The target is a flavin reductase family protein from Alphaproteobacteria.

Target sequence: MSSSQSFRDAMSLYPTGVTVVTAYHDGKAYGITANSFASVSLEPPLVLWSVSRAAGRADIFRNAMSFAICFLSKDQADIAQHCAENDGLPAGQWSENRYGFPVIDGACVVLDCRQHAIHPGGDHDIIVGEVVGITVNDGAGALTFHRRDYGRLD

Starting minibinder: SEEEEQEENSKKDYERLKKFLKNFLEAYKEWLENGKTKEDEKEVNFYFFVAKAAMLDVIKNATPKYRKKVIKLLIKLLKTYKEVLEKKN

Computed backbone of the complex, before any changes:
């Protein structure tokens, strides 16, 4: 068993929420599924997520000065899978918020962000966002990821 | 074709950027009407940031026809933001 395999196995045991990070590029709305989200600071309100440098979408998100982080609700595993496998957002399941950001409809939380900083993290870039808008959809529950499987919290 | 797709993408970008400019102008109007509060100023500054960033990104990638149109939007955005800077305080 390679050390890379052992590392991934161990990381799979840490339960997370699931997000889709969204941004516009070249006339199109893009999304990428991520479970690397973490809060960073209260003042200013900062969050982070990381994107693999090998992802074809990496340049879109590294260069996005404005983006949204959508916490997926308990019933949105299909959206999570779509945005893990595809560059574009699923038709009929996203809209623009009041700032003009593309956001996933029905997400339990949407964080409207501006890029604060980018830090190298090995084969990923760590993207720090300053949160400038928050939308909460009470009662939507949360999509989780654990042991490489989607789960849910009510 | 690639040329037709690029033209359509540039058009979509331009239509979206017109909305960004409109949203900024509405935030500016609200800021003035409400007595230039700090809360409204934060909204004006964020709408300005979003519109400016998006317009600069599109200018890099748009067809010449739409690049010219977006530059006109950017000029309007910057002229109006100059007014914001002059009227705050």
């Amino acid at each position: 068993m390679s050390s890379s395999q052992s590392f991934r196995d161990a990381m799979s045991l840490y339960p997370t929420g699931v997000t889709v990070v969204t941004a516009y590029h070249d006339g199109k709305a893009y999304g990428i599924t991520a479970n690397s989200f973490a809060s960073v600071s209260l003042e200013p309100p900062l969050v982070l997520w990381s994107v693999s440098r090998a992802a074809g979408r990496a340049d879109i998100f590294r260069n996005a000065m404005s983006f949204a982080i959508c916490f997926l609700s308990k019933d949105q595993a299909d959206i999570a899978q779509h945005c893990a496998e595809n560059d574009g957002l699923p038709a009929g399941q996203w809209s623009e918020n009041r700032y003009g950001f593309p956001v996933i409809d029905g997400a339990c939380v949407v964080l409207d962000c501006r890029q604060h900083a980018i830090h190298p993290g090995g084969d990923h870039d760590i993207i720090v966002g300053e949160v400038v808008g928050i939308t909460v959809n009470d009662g939507a529950g949360a999509l989780t990821f654990h042991r490489r499987d989607y789960g849910r919290l009510d | 074709s690639e040329e037709e797709e690029q033209e359509e993408n540039s058009k979509k970008d331009y239509e979206r950027l017109k909305k960004f400019l409109k949203n900024f102008l509405e935030a500016y109007k609200e800021w003035l009407e409400n007595g230039k509060t700090k809360e409204d100023e934060k909204e004006v500054n964020f709408y300005f940031f979003v519109a400016k960033a998006a317009m600069l990104d599109v200018i890099k990638n748009a067809t010449p026809k739409y690049r010219k149109k977006v530059i006109k939007l950017l000029i309007k955005l910057l002229k109006t933001y100059k007014e914001v800077l002059e009227k705050k305080n």

Every structure and outcome here comes from computation, not from measurement.

## Variant 1

The starting design is our first reference. Its R16, on helix 1, rests against target Y24, and its F49, on helix 2, against target M65 and R114. Would R16F with F49Y make the binder better?

Probably not; it looks worse. The variant cannot be placed reliably on the target, so there are no contacts to show which mutation is responsible.

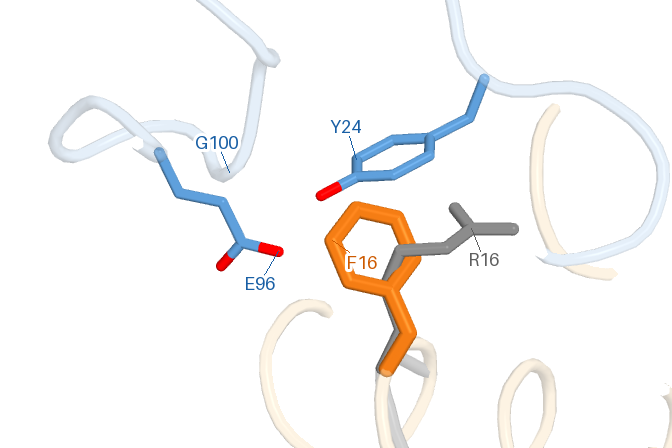
R16F overlaid on the reference pose, with the old side chain gray, the new one orange, and target Y24, E96 and G100 blue. Throughout, dashed lines are the polar contacts of just the one model drawn; the text follows the consensus of the predictions, so the two can differ.

## Variant 2

R16E reverses the charge beside target Y24, while F20V shrinks the side chain lying on target G100. Would you expect the pair to destabilise the complex?

Yes, it is likely destabilised, and no dependable pose emerges. Either the charge reversal or the lost ring could be the cause.

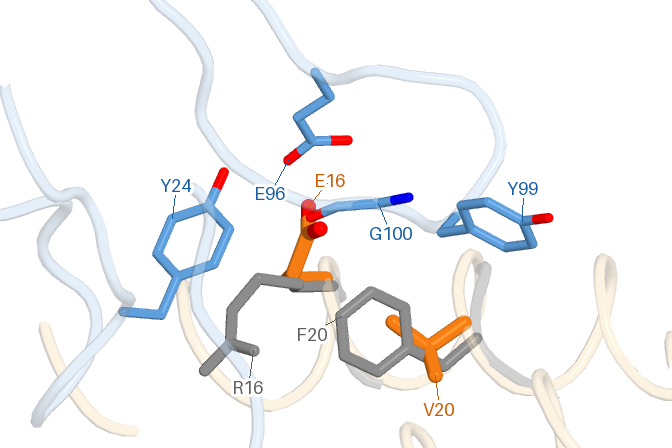
R16E and F20V on the reference pose, near target Y24, E96, Y99 and G100.

## Variant 3

Binder E5 has no steady partner, whereas R16 touches target Y24. Should E5Y with R16M be considered a downgrade from the reference?

Yes, a predicted downgrade, with the binder's position uncertain. Methionine is long and flexible like arginine, so the missing charge may matter, though E5Y could also contribute.

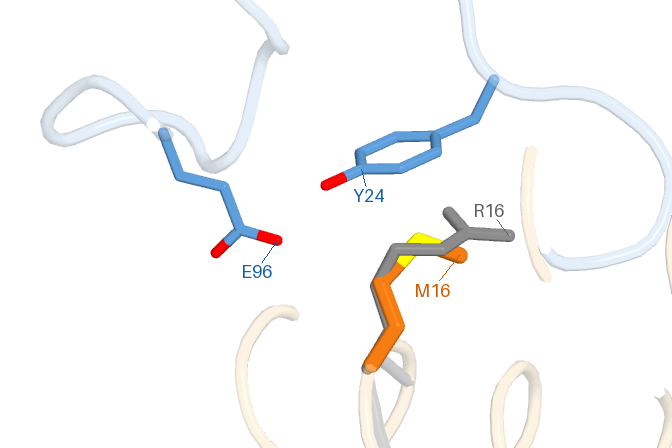
R16M on the reference pose, beside target Y24 and E96.

## Variant 4

Binder E43 forms a salt bridge with target R98 and a hydrogen bond with target Y99. Binder Y47 bonds to that arginine's backbone and leans on the same tyrosine. Can you order E43Y with Y47T without worrying about losing binding?

No, binding is predicted to drop. The new contacts are unresolved, but disturbing two holds on one target loop is a plausible cause.

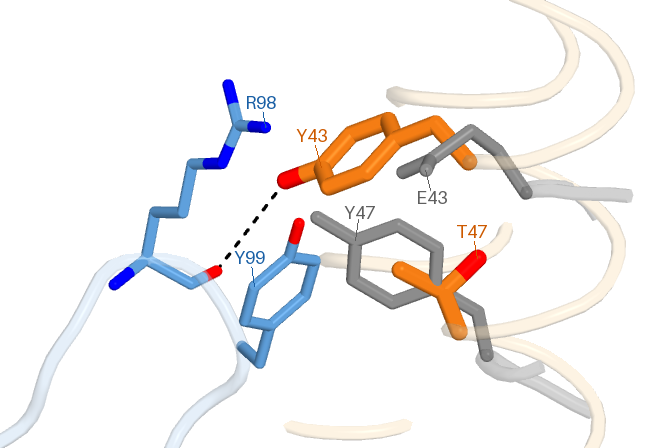
E43Y and Y47T with target R98 and Y99.

## Variant 5

Binder F46 lies against target Y99 and V132, and binder V50 against target F101. Would F46E with V50L improve the design?

Probably not; it looks worse and has no trustworthy pose. Burying a charge against a largely nonpolar patch may be costly, although the pair does not separate that effect from the larger leucine's.

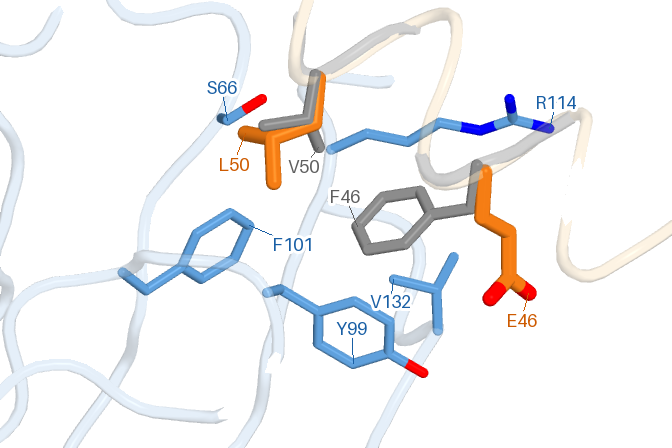
F46E and V50L on the reference pose, among target S66, Y99, F101, R114 and V132.

## Variant 6

R16F and F20L alter the residues touching target Y24 and G100, respectively. Would you expect a less stable complex?

Yes, stability likely falls, and the binder's placement is unclear. Both variants carrying R16F lose, suggesting that an aromatic ring is a poor substitute for this arginine.

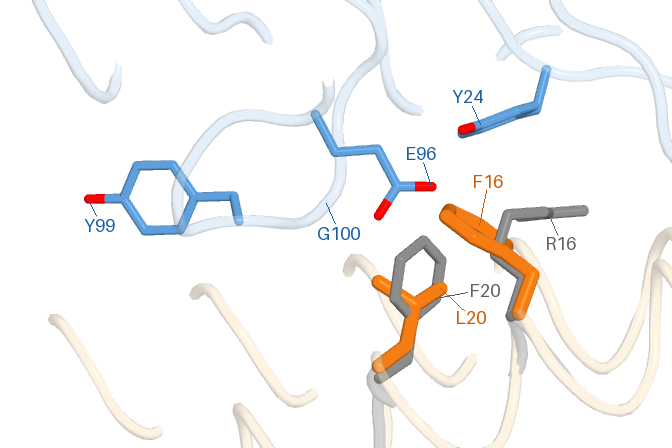
R16F and F20L on the reference pose, near target Y24, E96, Y99 and G100.

## Variant 7

Binder N23 only grazes target R98, and the small binder A53 sits against target M65. Is N23R with A53M a step down?

Yes, the prediction is a step down, with no reliable structure to explain it. The new arginine might repel target R98, or methionine might crowd the space alanine fits.

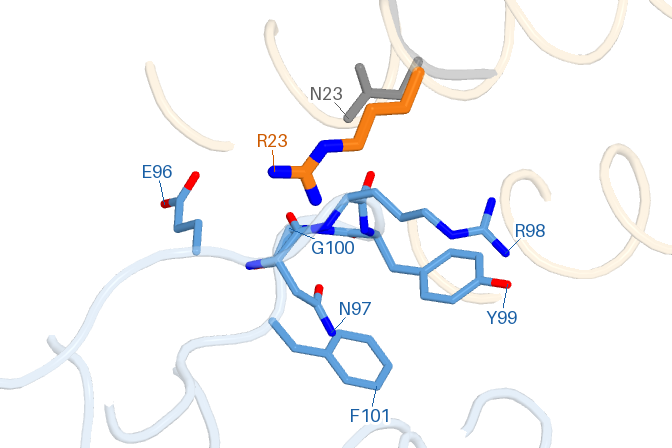
N23R on the reference pose, beside target residues E96 through F101.

## Variant 8

R16V and F20S shorten the side chains that meet target Y24 and G100. Could you order this variant without fear of weaker binding?

No, binding is expected to weaken. The pose is again uncertain; perhaps the shorter residues leave helix 1 too little reach.

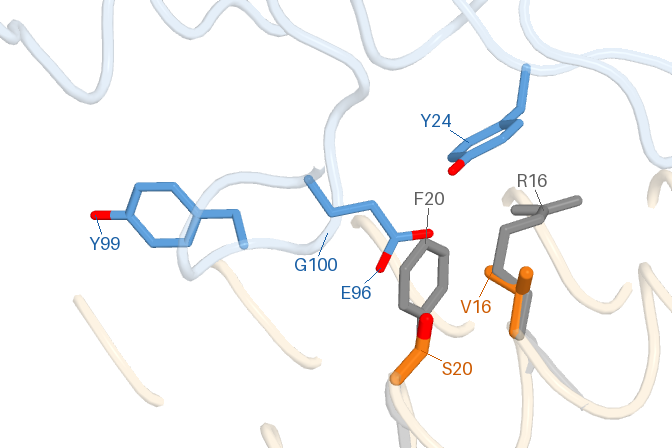
R16V and F20S on the reference pose, with target Y24, E96, Y99 and G100.

## Variant 9

Binder K19 scarcely reaches target E96, while binder F20 covers target G100. Would K19R with F20V make the binder better?

Probably, yes, and by a large margin; this becomes the reference. R19 forms a salt bridge with target E96, and V20 just brushes target Y99 and G100. Binder R16 also gains contact with E96, while binder F49 loses target M65.

Arginine's longer reach plausibly secures the bridge, and valine may let the helix settle closer. F20V also appears in the losing variant 2, so its companion mutation seems to matter.

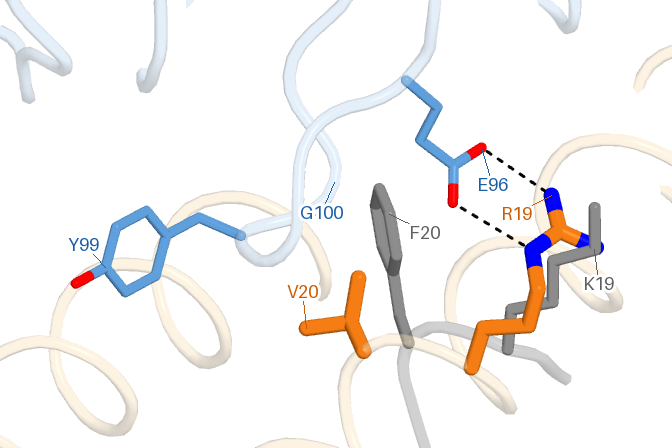
K19R and F20V with target E96, Y99 and G100.

## Variant 10

In this reference, Y47 rests on target R98 and Y99, and F49 has no steady partner. Would you expect Y47S with F49I to destabilise the complex?

No, it is likely stabilised, and both mutations carry forward. I49 fits against target R114 and V132, while S47 still touches target Y99. Binder N23 loses a hydrogen bond to the target's R98 backbone. The new isoleucine packing may outweigh the losses at R98.

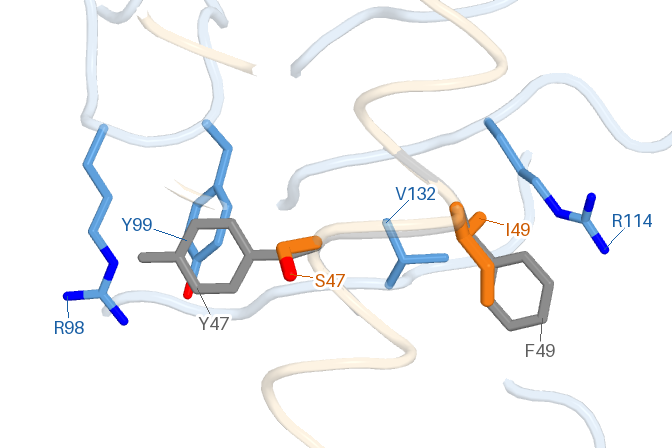
Y47S and F49I with target R98, Y99, R114 and V132.

## Variant 11

F46Q replaces a ring contacting target Y99, V132 and G133, and S47Y restores tyrosine where serine touches target Y99. Should this count as a downgrade?

No, it is a predicted upgrade and the new reference. Q46 stays against target Y99 and V132, adding hydrogen bonds to the former and to the latter's backbone. Y47 contacts target R98 and Y99 and hydrogen-bonds to R98. Binder N23 regains its backbone bond, though binder E43 no longer rests on Y99.

Glutamine's neutral amide may suit a site offering both packing and polar partners, but the restored tyrosine could share the credit.

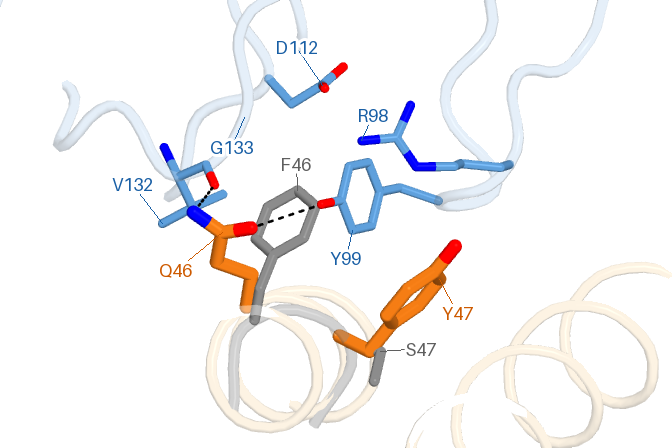
F46Q and S47Y with target R98, Y99, D112, V132 and G133.

## Variant 12

Binder R19 pairs with target E96, and binder N23 bonds to the backbone of target R98. Can you order R19H with N23Y and expect to keep binding?

No, predicted binding drops sharply. H19 finds no steady partner, and Y23 only skims target R98. Histidine is shorter than arginine and mostly neutral, and tyrosine lacks asparagine's compact amide, which probably explains the two lost links.

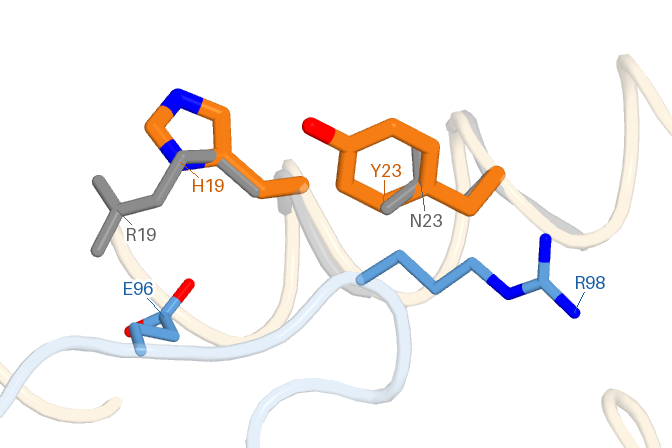
R19H and N23Y with target E96 and R98.

## Variant 13

Binder R16 lies across target Y24 and E96, while binder E43 pairs with target R98. Would R16S with E43I make a better binder?

Probably not; it looks far worse, and no convincing pose is found. Each helix gives up a charge that complements the target, which may loosen both at once.

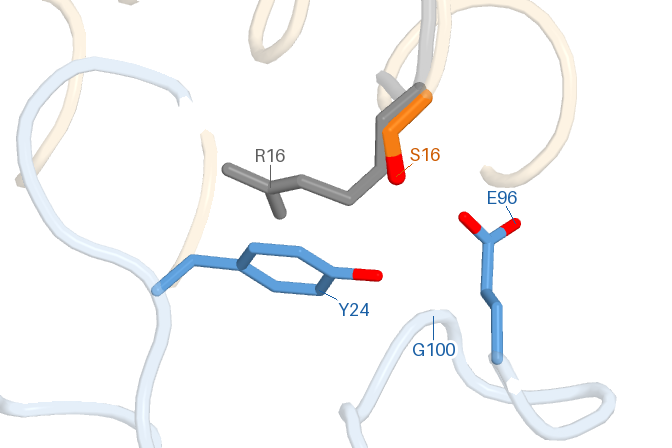
R16S on the reference pose, near target Y24, E96 and G100.

## Variant 14

Binder D13 bonds to the target's G27 backbone, close to the similarly charged target D26. Binder E43 bridges to target R98. Would you expect D13E with E43K to destabilise the complex?

Yes, it is likely much less stable. E13 nestles against target D26 and G27 and bonds to both backbones, and binder R16 gains a bond to the target's G100 backbone. K43, however, holds no steady contact. Swapping a salt bridge for a positive charge near target R98 probably outweighs those gains.

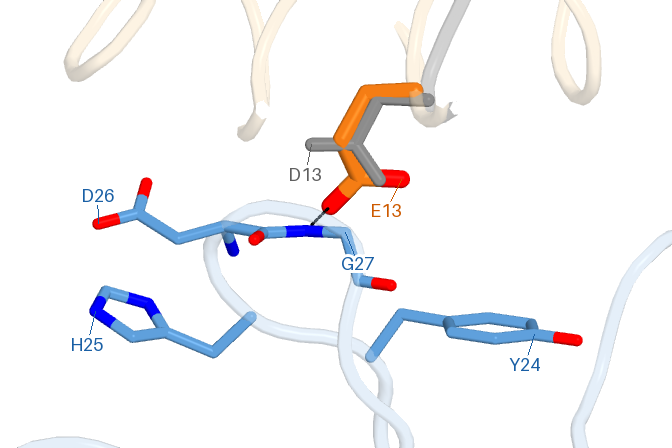
D13E with target Y24, H25, D26 and G27.

## Variant 15

Binder V50 now sits among target Y99, F101 and V132. Is V50L alone a downgrade from the reference?

No, it is a predicted upgrade, and it is kept. L50 retains those neighbours and reaches target D112. Binder R16 gains packing and a backbone hydrogen bond at target G100, and binder A53 meets target S66, while binder Y47 loses its hydrogen bond to target R98.

Leucine probably fills the space more fully. That points to F46E as the problem in variant 5, although the surrounding sequence differs.

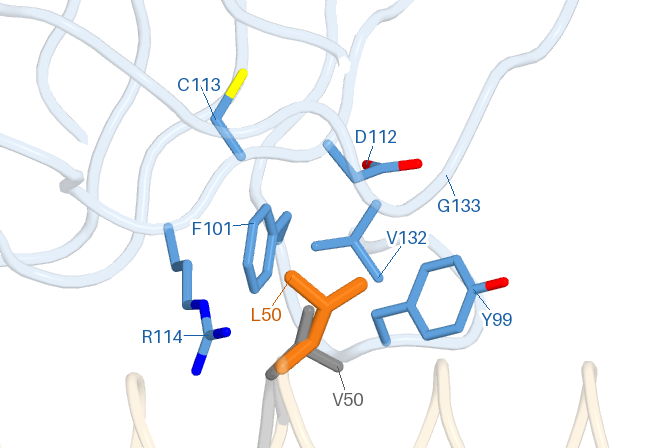
V50L with target Y99, F101, D112, R114 and V132.

## What the target favors

Variant 15 is the best design overall, predicted to be far better than the start. It carries K19R, F20V, F46Q, F49I and V50L.

Final sequence: SEEEEQEENSKKDYERLKRVLKNFLEAYKEWLENGKTKEDEKEVNQYFILAKAAMLDVIKNATPKYRKKVIKLLIKLLKTYKEVLEKKN

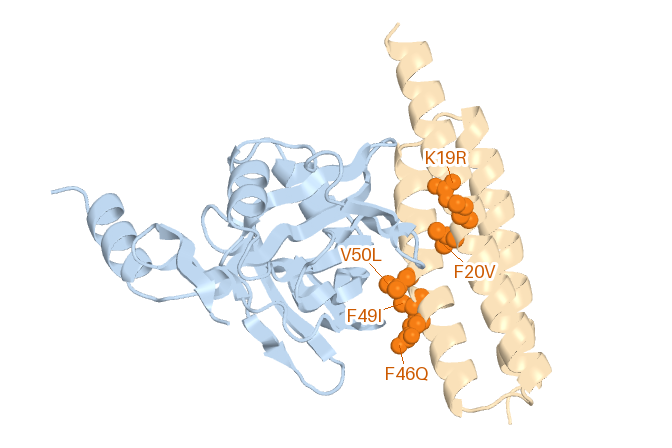
The final complex, with the target pale blue, the binder pale orange and side chains that differ from the start as orange spheres.

The predictions favor complementary charges around target E96 and R98: arginines at binder positions 16 and 19, and glutamate at 43. Binder D13 and N23 add hydrogen bonds to the backbone of target loops.

Across target Y99, F101, R114 and V132, they favor a neutral amide at binder position 46, tyrosine at 47 (though serine is tolerated), and branched nonpolar residues at 49 and 50. Farther along helix 2, A53, D57 and K60 meet target residues N63 to S66.

The predictions discourage replacing binder R16 or E43, putting an acid at 46, or introducing bulky residues at 23. These warnings all rest on paired mutations; only the benefit of leucine at 50 is seen in isolation.